The starting design is a 72-residue minibinder that lays two helices against a mostly helical patch of its target, an Rrf2 family transcriptional regulator from Streptosporangiaceae. All structures and binding effects described here are computed, not measured.

Target sequence: MRISARTQYALGAMLALAAAGGPLHAEQIAVSQDIPRRFCDNILLQLRRAGLIQSQRGPDGGYWLARPAAEIALADVIRVTEGMEPVGRPLPKAAAPLAGIWAELRAHQDRLLSQTTLADLVAR

Starting binder sequence: PPPKGNYTPEERAELEAEVARIQREIADLFPEFPEIEAHVPPESRAERKREFFAKYDALEARLLRFIDEHGL

In silico complex, binder last:
Amino acid sequence: MRISARTQYALGAMLALAAAGGPLHAEQIAVSQDIPRRFCDNILLQLRRAGLIQSQRGPDGGYWLARPAAEIALADVIRVTEGMEPVGRPLPKAAAPLAGIWAELRAHQDRLLSQTTLADLVAR
Amino acid sequence: PPPKGNYTPEERAELEAEVARIQREIADLFPEFPEIEAHVPPESRAERKREFFAKYDALEARLLRFIDEHGL
């Protein structure tokens, strides 16, 4: 499994917001997570439109989580930034015996990502 | 500019689909940026980054204009 650079940045941004426990401005997020500012702005727009974060203008504003960190799973963020599942190549007949193994790995991955919250990671 | 925010659910779904299409075009560019550092000789990186951000900024501007024009 590969996590795209955009998804890695988005997870970093979400973890920064979870750890702060309050509003951060885009520049604070970008600097703290080493995200190019233009990418950070687009990621934050995407996350906000998806309902994972909220924002307000002004010096007392910024971005914050739309719900408690304990209610946001890693899978929620990844679904927003990766979108629909990628189209996989059909297995050739010679690879058919591997299908069960790949299915089991995918199921384990899905469970792990759905059951791990932002709060679980920032508690460490 | 057209009136904002007064759409049927079907009309809003079509507008949101266009936002999603533009975001997918931007997302398709996102993996290209780290490849510049990985594969482009150092003396050519600045030009390649400028070319990349010209494409990126055009798509971002298109996205933001569309959102603003439709009150999304």

On the binder's first helix, F30 nestles among target A5, R6, Y9, F39 and I43, and F33 rests against target P36 and F39. Binder Q23 hydrogen-bonds to target N42, and binder E16 forms a salt bridge with target R49.

From the second helix, F52, F53 and Y56 gather around target F39. Binder F53, Y56 and D57 also meet target R38, while binder E60 hydrogen-bonds to target N42 and binder L63 lies against target L45. Each step makes replacements in the parent, the best binder so far.

What happens with F to E at position 30, F to H at position 53 and Y to D at position 56?

Prediction: The variant scores far below the parent and cannot be placed reliably on the target. All three original rings touch target F39, so polar or charged substitutes probably strip away a hydrophobic core, though the share of each is unknown.

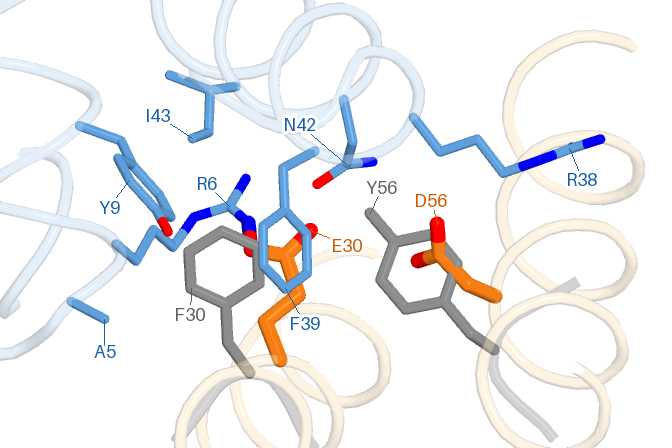
F to E at position 30 and Y to D at position 56, with old side chains gray, new ones orange and target residues, including Y9, R38 and F39, blue. In every panel, a dashed line is a polar contact in that particular model; a bond that most other predictions lack is treated as absent in the text.

How does E to D at position 16, in the first helix, compare?

Prediction: It is far inferior by the score. The shorter acid keeps the salt bridge with target R49, but binder R12 now sits near that arginine. Binder E60 also loses its hydrogen bond to target N42, which binder I26 now rests against. A shorter reach may shift the binder and bring like charges together.

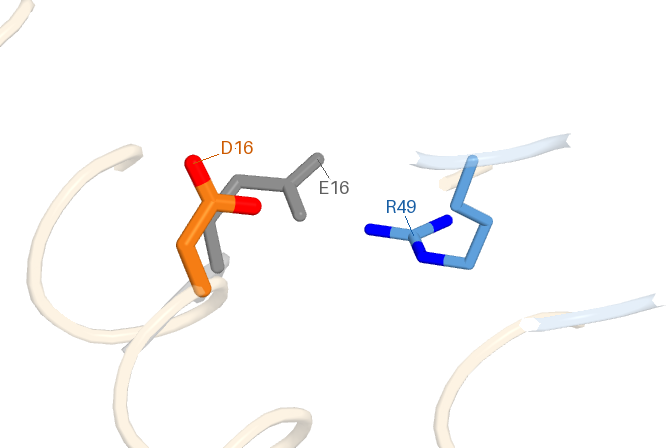
E to D at position 16, beside target R49.

What about E to K at position 16?

Prediction: This scores far below the parent. The salt bridge with target R49 disappears, the lysine finds no lasting partner, and binder E60 loses its bond to target N42. A positive side chain is presumably a poor match for the arginine opposite.

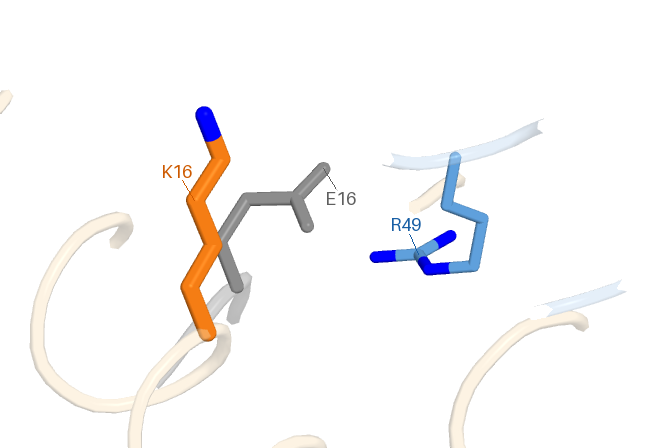
E to K at position 16, with target R49.

What follows from Q to A at position 23, F to D at position 53 and L to D at position 64?

Prediction: The result is far inferior by the score, and its placement is uncertain. Alanine cannot make the glutamine's hydrogen bond to target N42, and aspartates replace both a ring against target R38 and F39 and a leucine grazing target L45. Any of these could contribute.

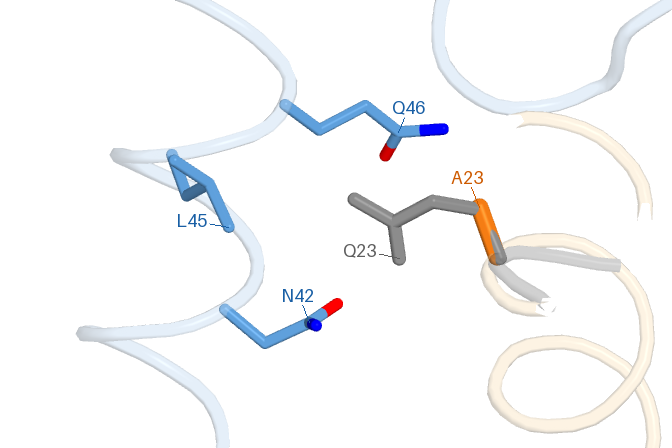
Q to A at position 23, laid onto the parent's pose near target N42, L45 and Q46.

How does the binder fare with E to Y at position 16, F to Y at position 53 and L to V at position 64?

Prediction: It scores far below the parent, with no dependable bound arrangement. Tyrosine at 16 lacks the charge to pair with target R49, a plausible cause. The added hydroxyl at 53 and valine's weaker preference for helices may also matter.

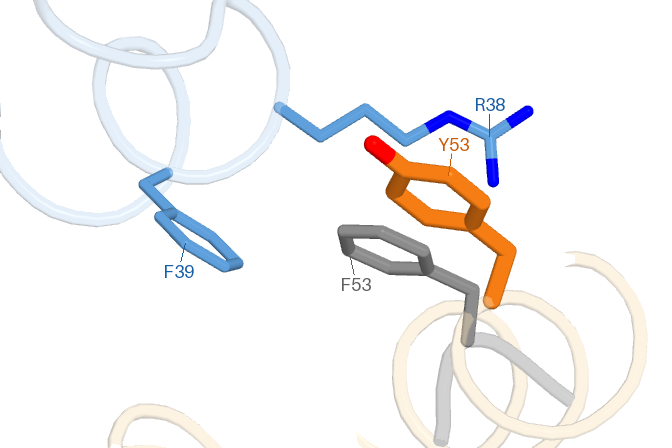
F to Y at position 53, next to target R38 and F39.

What is the effect of F to I at position 30, F to L at position 53 and E to R at position 60?

Prediction: By the score, the variant is far inferior, and the model cannot settle where it sits. Two rings around target F39 become smaller aliphatic groups, and the acid bonded to target N42 turns positive. Poorer filling and repulsion from target R38 are both possible.

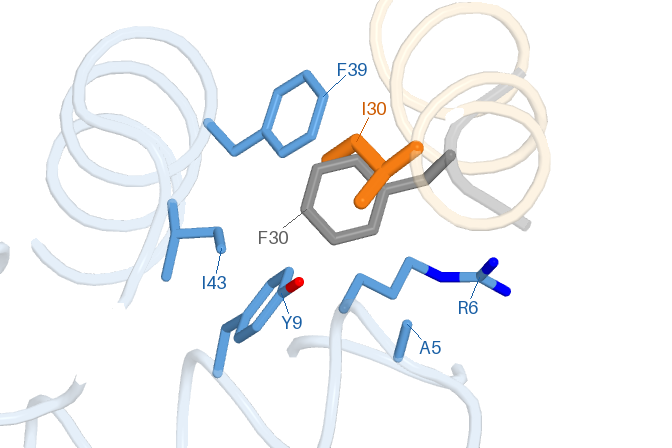
F to I at position 30, among target A5, R6, Y9, F39 and I43.

Where does I to M at position 67, near the end of the second helix, leave the design?

Prediction: It scores far below the parent. Methionine lies against target L45 and R49, which isoleucine only brushes, and binder I26 gains contact with target N42. However, binder D57 stops packing against target R38, and binder E60 loses its bond to N42. The local gain may come with a shift elsewhere, but the contacts do not clearly explain so large a drop.

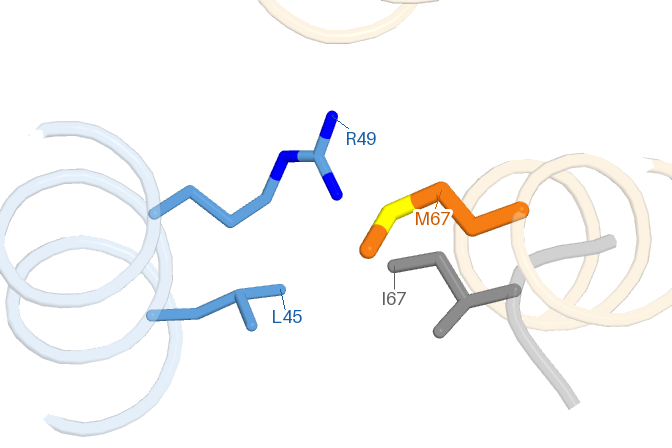
I to M at position 67, with target L45 and R49.

What does Q to E at position 23, in the first helix, do?

Prediction: The replacement is far inferior by the score. The side chain gives up its hydrogen bond to target N42 and leans on target Q46. Binder V19, I26 and Y56 gain contacts, but binder F30 loses packing with target I43, D57 its packing with target R38, and E60 its bond to N42. Glutamine can donate a hydrogen bond whereas charged glutamate cannot, which may explain the rearrangement.

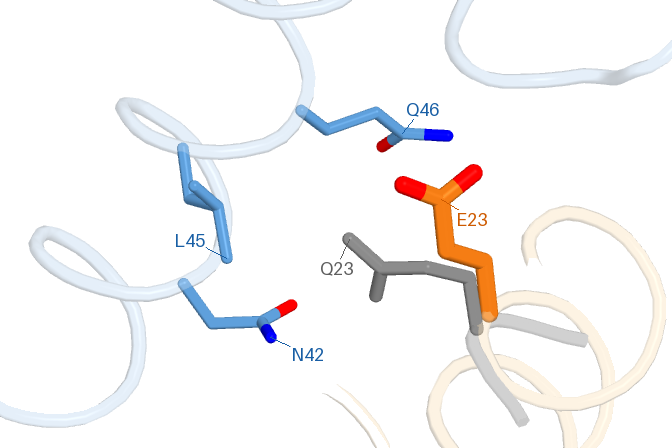
Q to E at position 23, near target N42, L45 and Q46.

How do Y to I at position 56, E to I at position 60 and I to M at position 67 work together?

Prediction: They score about level with the parent, which is retained. Binder I56 keeps contact with target F39 but loses the tyrosine's hold on target R38, and I60 only grazes target R38 and N42. Binder M67 again covers target L45 and R49. Elsewhere, binder Q23 bonds to target R6 and I26 meets N42, while the backbone of binder L72 releases R49. Since M67 alone is costly, its effect appears to depend on the residues at 56 and 60.

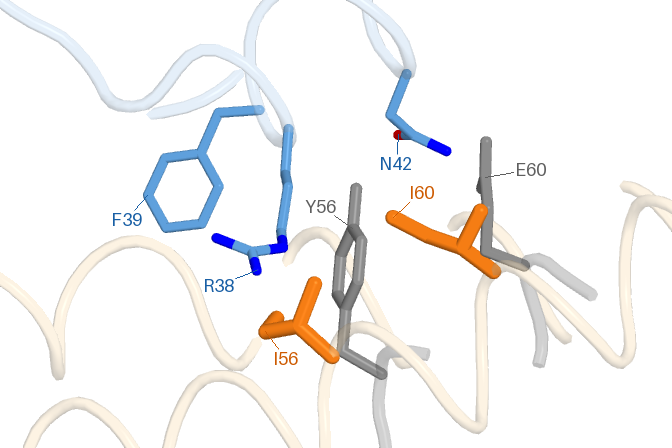
Y to I at position 56 and E to I at position 60, facing target R38, F39 and N42.

What comes of E to M at position 60, in the second helix?

Prediction: This step is superior by the score and becomes the parent. Methionine packs against target N42 in place of the glutamate's hydrogen bond, and binder Q23 gains a hydrogen bond to target R6. A flexible, neutral chain probably covers this spot without the cost of taking a charge out of water. It also suggests that the lost E60 bond does not by itself explain the earlier drops.

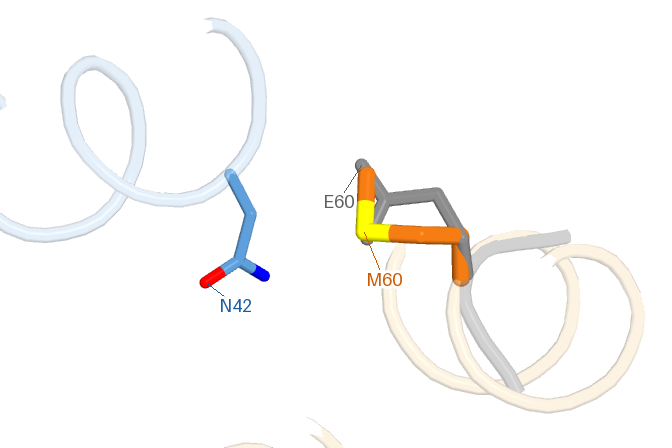
E to M at position 60, beside target N42.

With M60 in place, what happens with I to F at position 26, F to L at position 30 and F to L at position 53?

Prediction: The design scores far below the new parent and has no reliable placement. Leucine may underfill the site between target Y9 and F39 or cover less of target R38. Meanwhile, a ring at 26 could crowd target N42, which isoleucine just reaches.

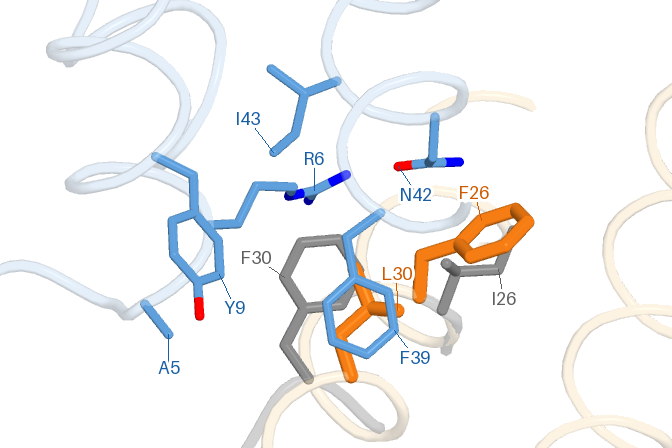
F to L at position 30 and I to F at position 26, overlaid on the parent's pose by target Y9, F39 and N42.

What about E to I at position 16, I to L at position 26 and L to F at position 63?

Prediction: The combination is far inferior by the score, leaving the bound geometry unresolved. Removing the salt bridge to target R49 fits earlier losses at position 16, although the reshaped side chain near target N42 and the bulkier one at target L45 cannot be excluded.

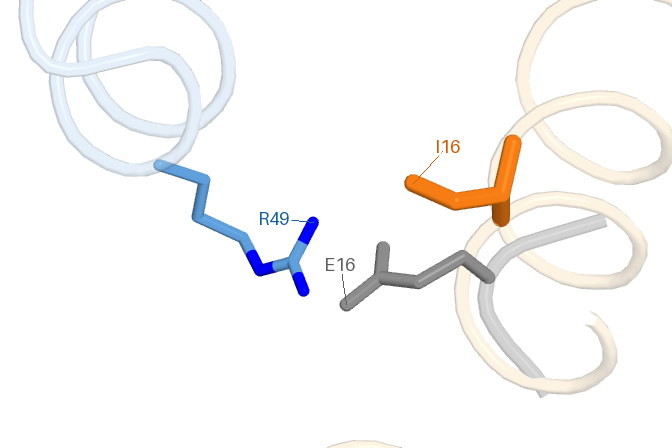
E to I at position 16, laid onto the parent's pose beside target R49.

How does the design respond to P to M at position 34, Y to F at position 56 and I to L at position 67?

Prediction: It scores above the parent, and all three replacements are carried forward. Binder M34 reaches target A5 and Y9, where proline has no lasting contact. F56 gives up the hydrogen bond to the backbone of target R38 but keeps its ring against R38 and F39. L67 touches target L45 as well as R49. Broader nonpolar contact is a likely reason, and removing proline may help the first helix, but no single replacement can be credited.

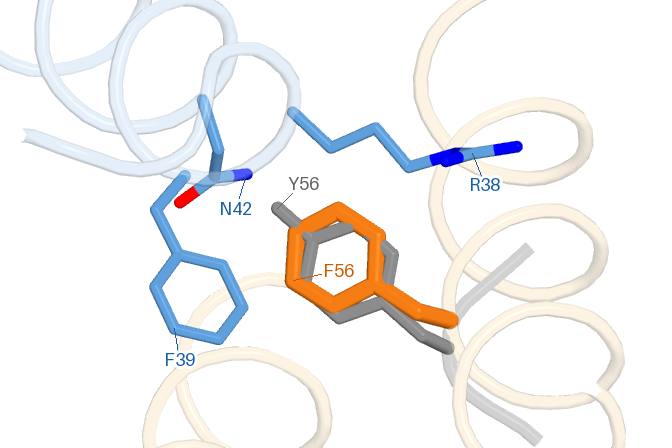
Y to F at position 56, with target R38, F39 and N42.

What results from V to M at position 19, F to Y at position 33 and F to V at position 53?

Prediction: The variant is inferior by the score. Binder M19 makes fuller contact with target R49, Q23 gains contact with target Q46, and V53 still meets target R38. Binder Y33, however, keeps target F39 while losing P36. That loss, or the smaller side chain at 53, may outweigh the gains.

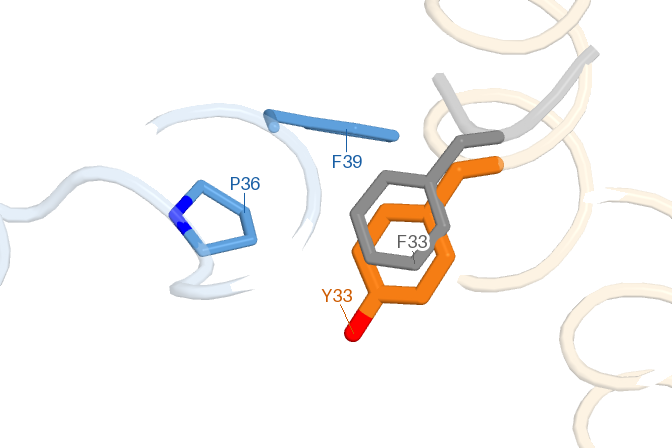
F to Y at position 33, near target P36 and F39.

How do F to W at position 33, F to V at position 53 and D to S at position 57 compare?

Prediction: Together they score far below the parent, and no trustworthy arrangement emerges. Serine cannot keep the salt bridge to target R38, valine offers that arginine less surface, and tryptophan may be too large beside target P36 and F39.

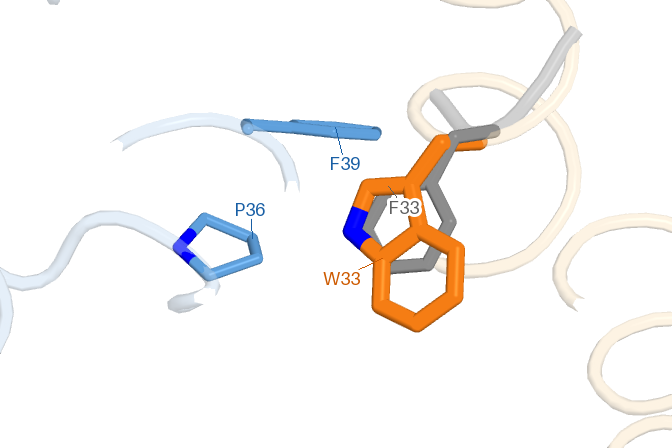
F to W at position 33, overlaid on the parent's pose with target P36 and F39.

What does L to M at position 64, in the second helix, do?

Prediction: It is about equal by the score, so the parent keeps its leucine. Both side chains only skim target L45, consistent with a mild exchange at the edge of the interface.

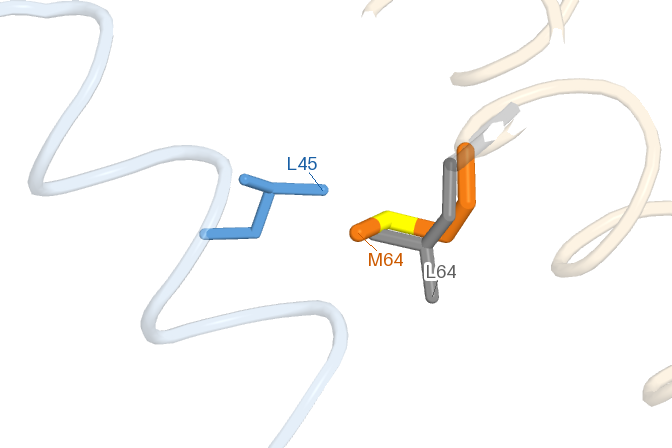
L to M at position 64, next to target L45.

What follows from F to Y at position 53, F to Y at position 56 and M to E at position 60?

Prediction: This variant scores far below the parent. Binder Y53 still touches target R38, and Y56 regains the bond to its backbone. However, E60 finds no stable contact where methionine covers target N42, and binder D57 stops packing against R38. Undoing the favorable replacement at 60 probably contributes, and the added hydroxyls may too.

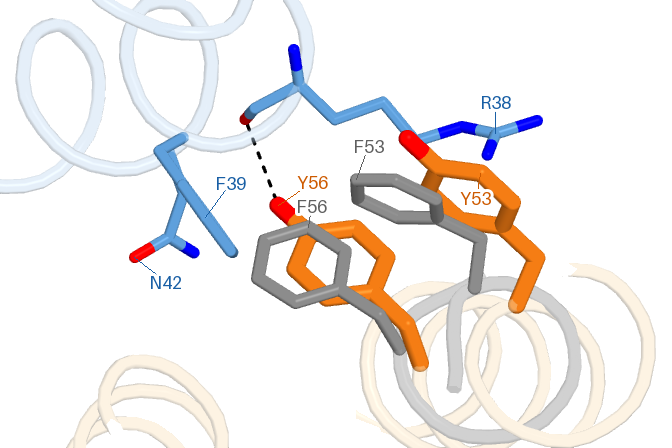
F to Y at positions 56 and 53, facing target R38, F39 and N42.

How does the binder fare with V to L at position 19, Q to V at position 23 and F to A at position 53?

Prediction: It is far inferior by the score and cannot be positioned with confidence. Valine cannot reproduce the side-chain bond to target N42, and alanine removes the ring against target R38. The effect of leucine near target R49 cannot be separated from these losses.

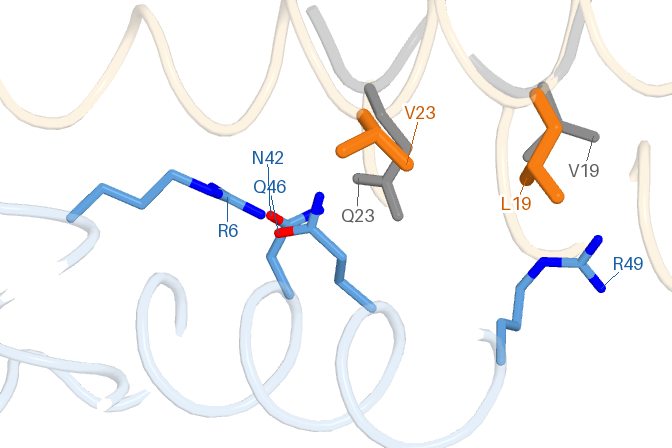
Q to V at position 23 and V to L at position 19, laid onto the parent's pose by target R6, N42, Q46 and R49.

The best design overall carries P to M at position 34, Y to F at position 56, E to M at position 60 and I to L at position 67. It scores above the starting design, and its interface is predicted with confidence.

Final binder sequence: PPPKGNYTPEERAELEAEVARIQREIADLFPEFMEIEAHVPPESRAERKREFFAKFDALMARLLRFLDEHGL

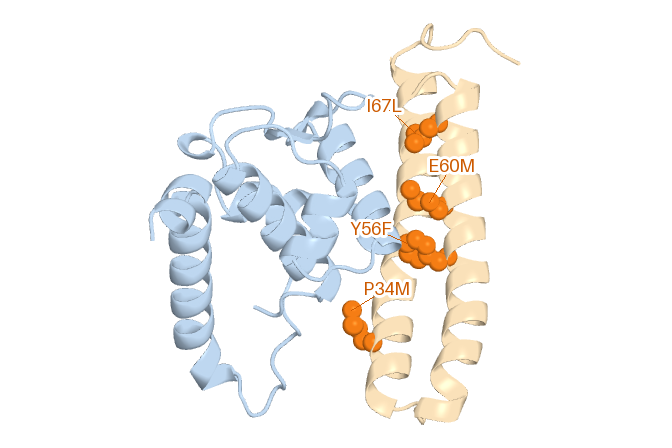
The whole final complex, with the target pale blue, the binder pale orange and side chains that differ from the start as orange spheres.

For this target, the predictions favor an aromatic core: binder F30, F33, F52 and F56 around target F39, with F53 against target R38. Every variant that replaces F30, F33 or F53 scores lower, though always alongside other replacements. Around the core they favor nonpolar side chains, with binder M34 on target A5 and Y9, M60 on target N42, and L63 and L67 on target L45. Of these, only M60 has its benefit shown in isolation.

The predictions also favor keeping specific polar partners: glutamate at 16 for target R49, glutamine at 23 for target N42 and, on weaker evidence, aspartate at 57 for target R38. They argue against shortening or reversing the acid at 16, placing an acid at 23 or 60, and shrinking or charging several core rings at once.